# Tuning an antibody Fv against a bacterial DUF2384 protein

The starting design was an antibody Fv set against a mostly helical face of a bacterial DUF2384 domain-containing protein. All structures and binding effects here were computed, not measured.

Target: MQSLKNEIITPEMKEIKLMIAQTVAQRNSLKKQMQNWYDEHPREHFPSMRDLMLVDATLSKLDSFYKRLWDYNNL

Starting design: VH: QVQLVQSGAEVKKPGASVKVSCKASGYTFRFSIINWVRQAPGQGLEWMGDINLFLDEIQYDKKFQGRVTMTRDTSISTAYMELSRLRSDDTAVYYCARSLVLLILSGGMDVWGQGTTVTVSS VL: DIQMTQSPSFLSASVGDRVTITCRASQGIDSNVAWYQQKPEKAPKRLIYAASSLQSGVPSRFSGSGSGTEFTLTISSLQPEDFATYYCQQSRFDGVTFGQGTKLEIK

Predicted starting complex, target first:
Amino acid sequence: MQSLKNEIITPEMKEIKLMIAQTVAQRNSLKKQMQNWYDEHPREHFPSMRDLMLVDATLSKLDSFYKRLWDYNNL
Amino acid sequence: QVQLVQSGAEVKKPGASVKVSCKASGYTFRFSIINWVRQAPGQGLEWMGDINLFLDEIQYDKKFQGRVTMTRDTSISTAYMELSRLRSDDTAVYYCARSLVLLILSGGMDVWGQGTTVTVSS
Amino acid sequence: DIQMTQSPSFLSASVGDRVTITCRASQGIDSNVAWYQQKPEKAPKRLIYAASSLQSGVPSRFSGSGSGTEFTLTISSLQPEDFATYYCQQSRFDGVTFGQGTKLEIK
Repeated sequence: MQSLKNEIITPEMKEIKLMIAQTVAQRNSLKKQMQNWYDEHPREHFPSMRDLMLVDATLSKLDSFYKRLWDYNNL
Repeated sequence: QVQLVQSGAEVKKPGASVKVSCKASGYTFRFSIINWVRQAPGQGLEWMGDINLFLDEIQYDKKFQGRVTMTRDTSISTAYMELSRLRSDDTAVYYCARSLVLLILSGGMDVWGQGTTVTVSS
Repeated sequence: DIQMTQSPSFLSASVGDRVTITCRASQGIDSNVAWYQQKPEKAPKRLIYAASSLQSGVPSRFSGSGSGTEFTLTISSLQPEDFATYYCQQSRFDGVTFGQGTKLEIK
């Protein structure tokens, strides 16, 4: 069935999609750890906050980069 | 074939500087982190710092802060490490090593350069 | 700083032996551990990442386990080519730490 657009997905874009999926999984794990930490230590800094910030920054840049590649190849 | 190839051995006098290069091939350079790790004769591995080529961020281990500079030239897929004000105890093999952005926390260093011997002697 | 303490520092064993090397982190690091093999005058080679994931091309006699603060590398049946120095490594956003190494020698 041809319900999807005729979009161009390059090998680099596929690599970035895999990186996004892995990074989302890492973020979700860290967010769960943060929730558990603050449930038990409500006034203490989450020890892995900088890891979460790194993962969030990586994901944001991956999303931007994928969108730029998609626009370049499809618009 | 993923590969990191380093510049050749160096002999330096105390007080000098050394710049080691690390040329990457076989993969997309910007989706990686280049670590620099040294090993003095008969000693263990000592992490010096890294350059995150995807986020354009650099970090140095405290021991080397102020003496080490890490740079890159993306047009030739090459990373550099420069260590200044050399001392005899900087004699070591210096490695570059890749970490993948995919495995930023858990992956360690999957590909290593062959090492560059730096000898510092008076 | 997170410290990684390996034990033992030296291990003497025979071909065919089962060998276990332990690495302890000074605080919890989830499964953010890699293991390396280094032969004399060679660069380290990654064996294990994410505490228990085997690097492609590494023999199945190598395995890793652990989480939190205590991690093990196991060689189920030691081969002649396995005599080397082994390192554990952790990474966090703010840096990387290696264990001091375990030299595995032929008995």

Numbering runs sequentially along each chain, and binder residues are marked VH or VL. CDR-H1 covered the target's hydrophobic Ile16, Met19 and Phe65, while CDR-H2 lay along the helix from Ala57 to Leu62. CDR-H3 reached from target Met19 and Gln26 across to Asp51 and Leu54, and VL met Gln33, Pro47, Arg50 and Asp51.

## 1. Glutamine in place of VH Leu55

The leucine rested against target Ala57 and Lys61. With glutamine there, the Fv was predicted to bind less strongly than the parent sequence, meaning the best design so far. No reliable pose emerged, but a polar amide may have suited this small nonpolar contact poorly.

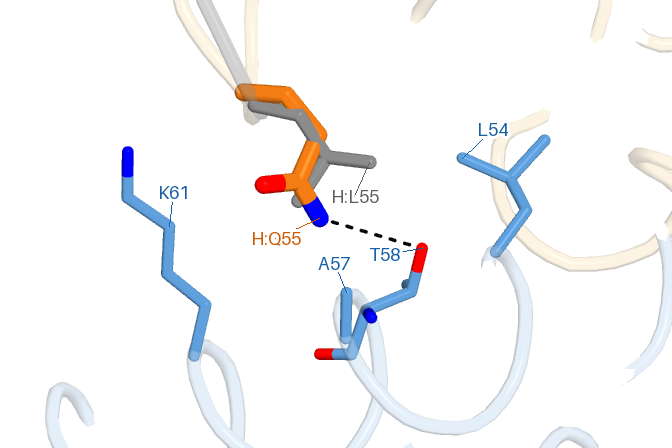
Glutamine (orange) in place of VH Leu55 (gray), with target Leu54, Ala57, Thr58 and Lys61 (blue). Only one of the repeated predictions is pictured each time, with dashes for its possible hydrogen bonds; the discussion ignores those that don't recur across predictions.

## 2. Phenylalanine in place of VH Asn52

The asparagine only grazed target Leu54. Introduced into the parent sequence, phenylalanine produced a loss in predicted binding. Its placement was uncertain, so crowding by the ring is only a guess.

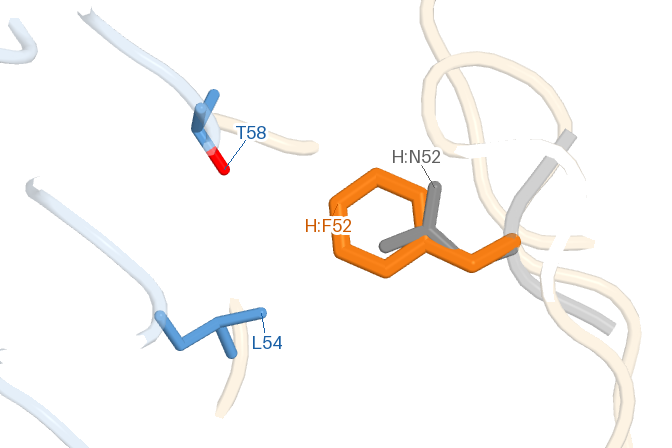
Phenylalanine in place of VH Asn52, with target Leu54 and Thr58.

## 3. Isoleucine in place of VH Leu55, arginine in place of VL Asp30

The leucine touched target Ala57 and Lys61, and the aspartate hydrogen-bonded to Gln33. Computed binding deteriorated versus the parent sequence. There was no trustworthy structure, and the altered branching could not be separated from the charge reversal.

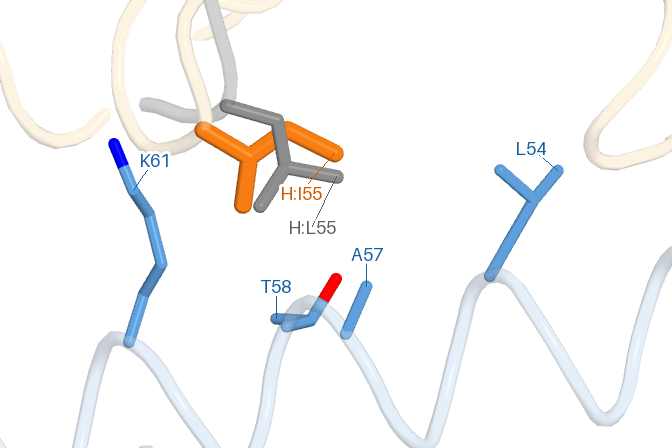
Isoleucine in place of VH Leu55, with target Ala57 and Lys61.

## 4. Glycine in place of VL Phe93

The phenylalanine lay against target Arg50 and Asp51, its backbone hydrogen-bonded to Asp51. Glycine, placed in the parent sequence, shifted predicted binding favorably and was carried forward.

The backbone bond survived, and VL Asp94 now touched target Arg50. Removing a bulky ring from this charged patch probably let the loop settle more comfortably.

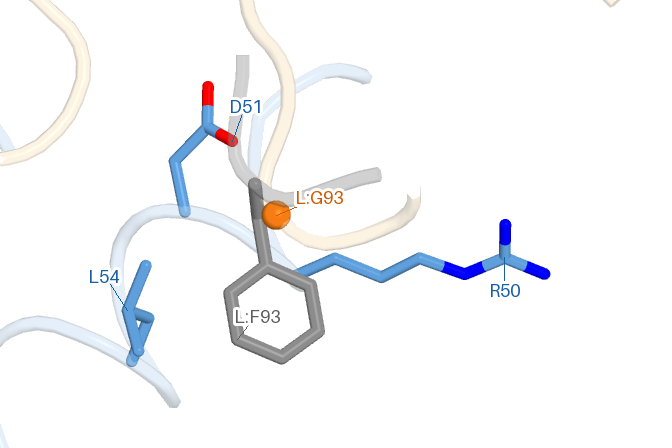
Glycine in place of VL Phe93, with target Arg50, Asp51 and Leu54.

## 5. Alanine in place of VH Leu102

The leucine contacted target Met19 and Gln22 and made a backbone hydrogen bond to Gln26. The change to alanine seemed to help modelled binding, and it was kept.

Alanine preserved all these contacts, suggesting that the extra bulk was unnecessary. VH Phe54 also reached target Phe65 and VH Val101 reached target Thr58, although VH Leu55 left target Lys61.

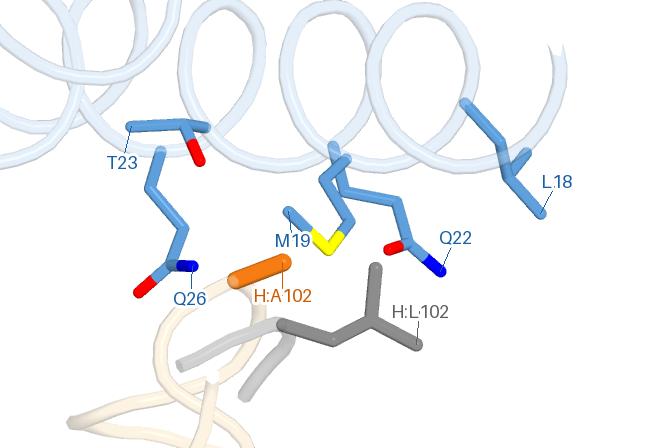
Alanine in place of VH Leu102, with target Met19, Gln22 and Gln26.

## 6. Tryptophan in place of VL Arg92

By now, the arginine formed a salt bridge with target Asp51. In the tryptophan variant, the Fv's predicted hold was far weaker.

Tryptophan touched and hydrogen-bonded to target Ser48, while VL Asp94 gained a salt bridge to target Arg50. Apparently neither made up for exchanging the charge pair at Asp51 for a large neutral ring.

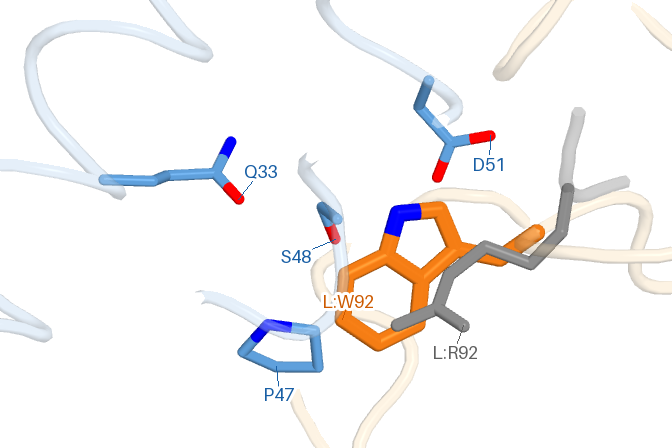
Tryptophan in place of VL Arg92, with target Pro47, Ser48 and Asp51.

## 7. Tyrosines in place of VH Phe54 and VH Asp56

The phenylalanine nestled among target Thr58, Lys61, Leu62 and Phe65, with a backbone hydrogen bond to Lys61, which the aspartate merely brushed. With both mutations, the Fv was expected to bind far less strongly.

No dependable pose was obtained. Burying a hydroxyl in the largely nonpolar patch could be costly, but either tyrosine might have been responsible.

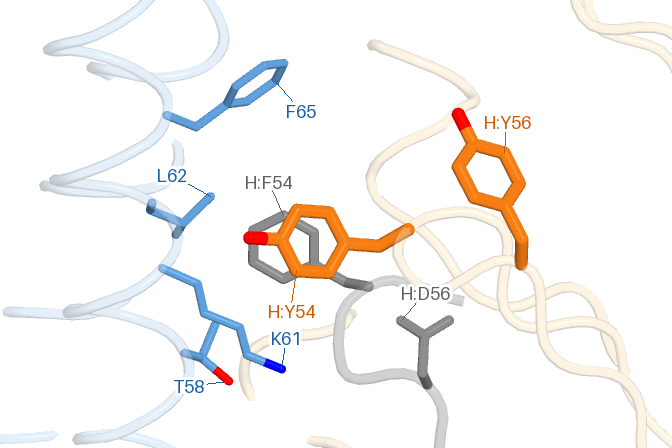
Tyrosines in place of VH Phe54 and VH Asp56, with target Thr58, Lys61, Leu62 and Phe65.

## 8. Asparagine in place of VH Leu105

The leucine leaned on target Asp51 and Val55. Introducing asparagine produced a loss in computed binding.

The amide hydrogen-bonded to target Asp51 but gave up Val55, and the VL Arg92 salt bridge to Asp51 disappeared. Contacts with target Met19 and Arg50 were also lost. These losses may have outweighed the new hydrogen bonds, including others to target Glu15 and Gln26.

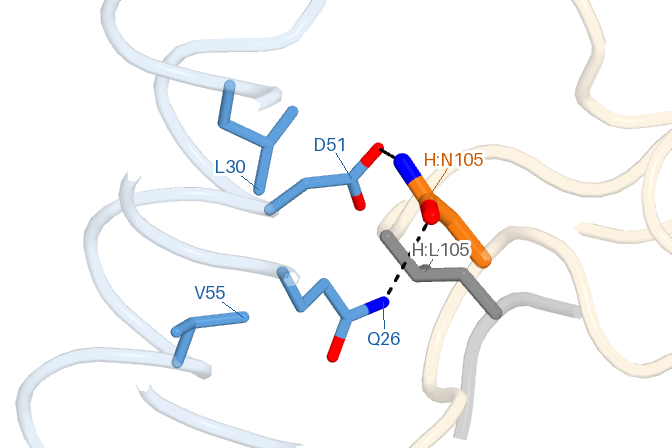
Asparagine in place of VH Leu105, with target Gln26, Asp51 and Val55.

## 9. Arginine in place of VH Leu103

The leucine sat against target Gln22. Predicted binding held steady versus the parent sequence, which was retained. Arginine only skimmed target Gln22 and Gln26, suggesting a peripheral position where a charge could stay solvated.

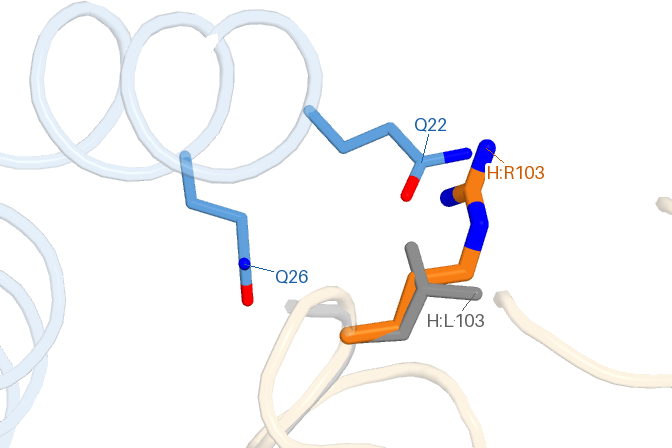
Arginine in place of VH Leu103, with target Gln22 and Gln26.

## 10. Aspartate in place of VH Thr28, glutamate in place of VH Leu55

The threonine scarcely reached target Glu15, and the leucine touched Ala57. Together, the mutations shifted modelled binding unfavorably.

Glutamate kept the Ala57 contact and hydrogen-bonded to target Thr58, while aspartate landed near target Glu12. Like-charge repulsion is a plausible cause, as is the cost of stripping water from the new glutamate.

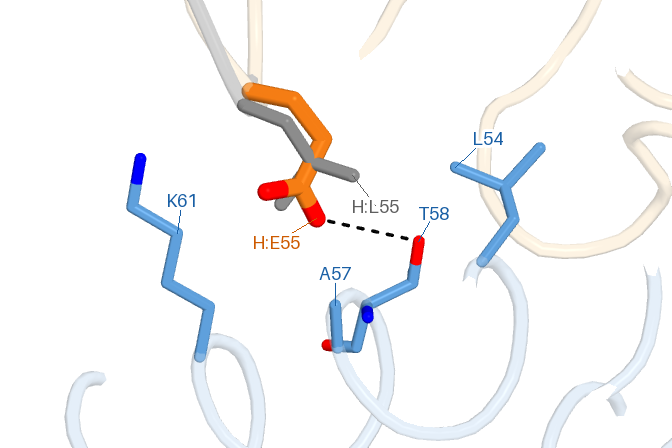
Glutamate in place of VH Leu55, with target Ala57, Thr58 and Lys61.

## 11. Phenylalanine in place of VL Arg92

The arginine was paired with target Asp51. The change to phenylalanine seemed to hurt predicted binding. The ring found target Leu30 and Ser48, but as with tryptophan, aromatic packing appeared a poor trade for the salt bridge.

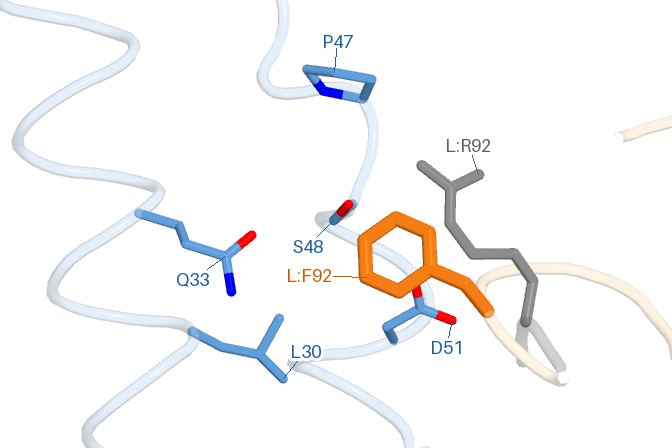
Phenylalanine in place of VL Arg92, with target Leu30, Ser48 and Asp51.

## 12. Serine in place of VH Phe31, isoleucine in place of VH Leu105

The phenylalanine covered target Glu15, Ile16 and Met19, and the leucine met Asp51 and Val55. In this variant, the computed hold on the target was weaker.

Serine made no lasting contact, whereas isoleucine touched target Gln26, Leu30 and Asp51 and bonded to Gln26 through its backbone. VH Arg30 also lost target Phe65. Uncovering the hydrophobic patch seems the likelier cause, though neither mutation was tested alone.

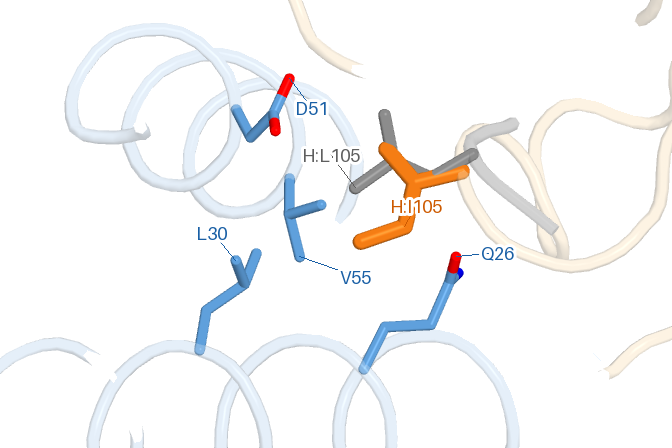
Isoleucine in place of VH Leu105, with target Gln26, Leu30, Asp51 and Val55.

## 13. Proline in place of VL Gly93, isoleucine in place of VL Asp94

The glycine backbone hydrogen-bonded to target Asp51, and the aspartate touched Arg50. So edited, the Fv was predicted to bind about as strongly, and the pair was not adopted.

Proline, which has no backbone NH, lost that bond but rested on target Asp51 and Leu54, while isoleucine kept the Arg50 contact. Added packing may have offset the missing bond.

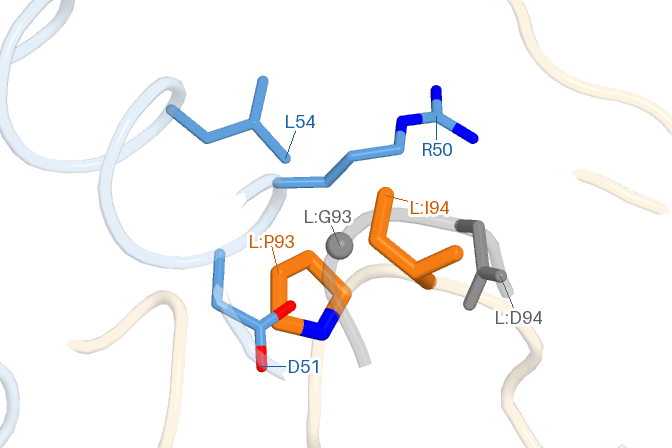
Proline in place of VL Gly93 and isoleucine in place of VL Asp94, with target Arg50, Asp51 and Leu54.

## 14. Methionine in place of VH Phe54

The ring occupied the patch formed by target Thr58, Lys61, Leu62 and Phe65. Methionine produced no net change in predicted binding, so phenylalanine stayed.

It reached the same residues, though without the backbone bond to Lys61. Nonpolar bulk therefore seemed more important here than aromaticity.

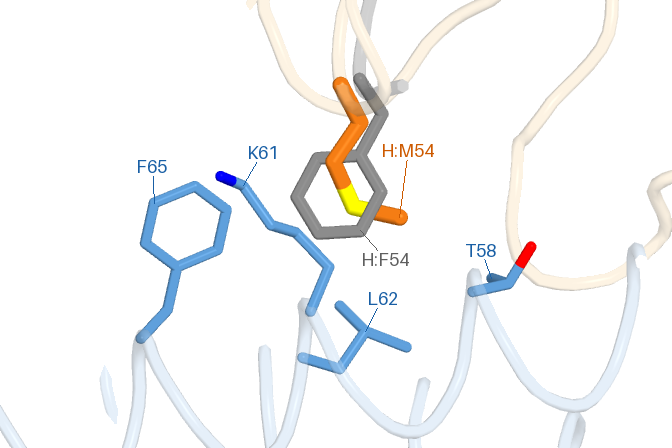
Methionine in place of VH Phe54, with target Thr58, Lys61, Leu62 and Phe65.

## 15. Valine in place of VH Ser99, glutamate in place of VH Ser106

The first serine had no consistent target contact, and the second just brushed Gln26. Computed binding improved over the parent sequence, and both mutations were carried forward.

Neither new residue engaged the target more closely. Elsewhere, VH Glu57 gained a salt bridge to target Arg50, VH Thr28 a hydrogen bond to target Glu15, and VH Ile104 a backbone bond to target Gln26. Some packing against target Asp51 and Leu54 was lost, as was the hydrogen bond to Gln33. An indirect effect on CDR-H3 shape is plausible, but neither mutation can be credited alone.

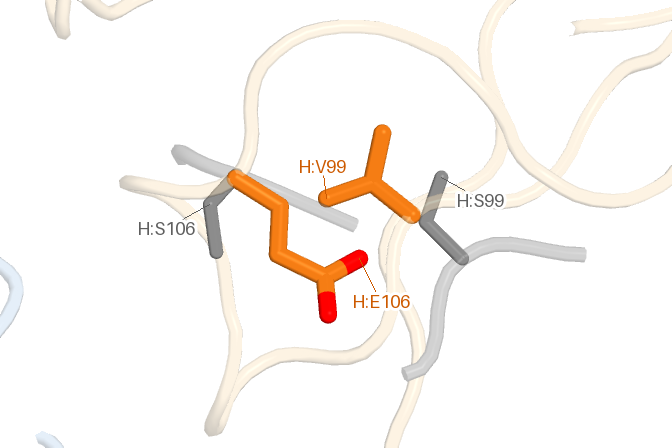
Valine in place of VH Ser99 and glutamate in place of VH Ser106, with no target residue near enough to draw.

## 16. Histidine in place of VL Asp30

The aspartate now simply rested against target Gln33. Histidine left predicted binding about where it was and was not kept.

It added a hydrogen bond to Gln33. VH Asp56 gained a salt bridge to target Lys61 while VH Glu57 lost its bridge to target Arg50, so gains and losses may have cancelled.

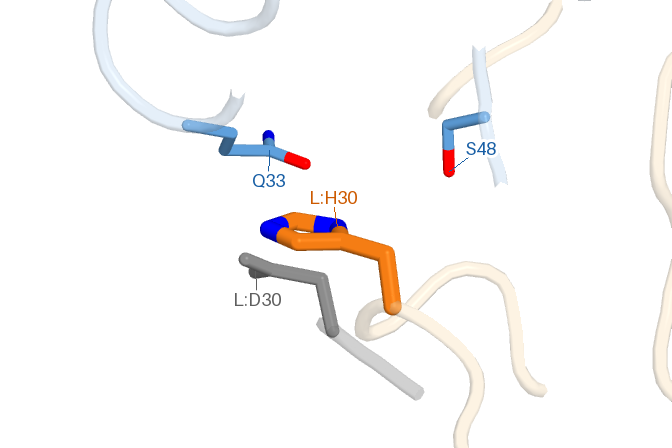
Histidine in place of VL Asp30, with target Gln33 and Ser48.

## 17. Arginine in place of VH Thr28, proline in place of VH Leu105

The threonine hydrogen-bonded to target Glu15. The leucine touched target Gln26 and Leu30, with a backbone bond to Gln26. The double change seemed to hurt predicted binding badly.

Arginine formed salt bridges with target Glu12 and Glu15, and proline contacted Gln26, Leu30 and Val55. However, VH positions 102, 104 and 105 all lost their backbone bonds to target Gln26, although VH Glu106 gained a hydrogen bond to it. Proline's rigid ring and missing NH probably disrupted that network, but its effect was not isolated.

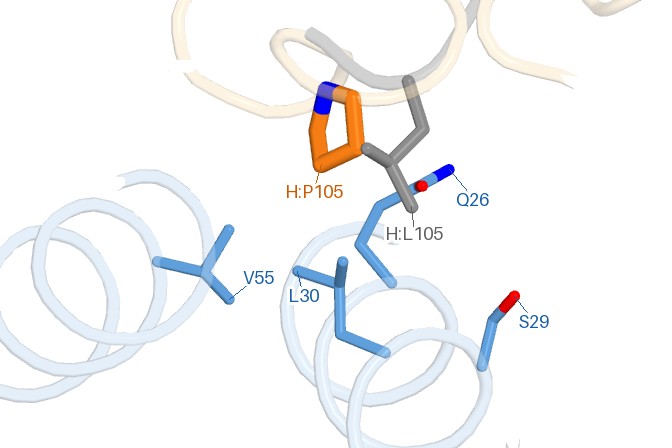
Proline in place of VH Leu105, with target Gln26, Ser29, Leu30 and Val55.

## What this target wants from a binder

Design 15 was the best overall, with far better predicted binding than the start. It carried glycine in place of VL Phe93, alanine in place of VH Leu102, valine in place of VH Ser99 and glutamate in place of VH Ser106.

Final design: VH: QVQLVQSGAEVKKPGASVKVSCKASGYTFRFSIINWVRQAPGQGLEWMGDINLFLDEIQYDKKFQGRVTMTRDTSISTAYMELSRLRSDDTAVYYCARVLVALILEGGMDVWGQGTTVTVSS VL: DIQMTQSPSFLSASVGDRVTITCRASQGIDSNVAWYQQKPEKAPKRLIYAASSLQSGVPSRFSGSGSGTEFTLTISSLQPEDFATYYCQQSRGDGVTFGQGTKLEIK

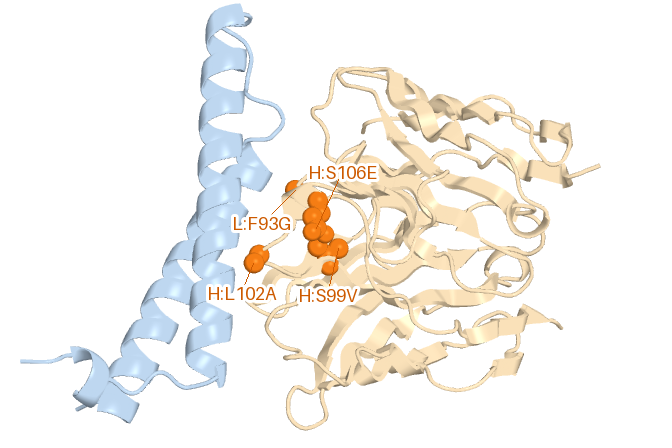
The final complex, with the target pale blue, the binder pale orange and side chains that differ from the start as orange spheres.

The predictions favor large nonpolar side chains over the target's hydrophobic patches: VH Phe31 on Ile16 and Met19, and phenylalanine or methionine at VH 54 beside Leu62. They also favor leucine at VH 55 and VH 105, and a CDR-H3 backbone free to hydrogen-bond with target Gln26.

Small residues suit VH 102 and VL 93, where backbone bonds survived the loss of bulk, and VH Val99 with VH Glu106 is favored as a pair. Arginine is preferred to aromatics at VL 92, although in the final model it touched target Pro47 without the Asp51 salt bridge. That model's charge pairs joined VH Arg30 to target Glu12 and VH Glu57 to target Arg50.

The predictions argue against polar replacements for the two leucines and against phenylalanine at VH 52. With less certainty, since these came in paired mutations, they also disfavor aspartate at VH 28, serine at VH 31, tyrosines at VH 54 and VH 56, and proline at VH 105.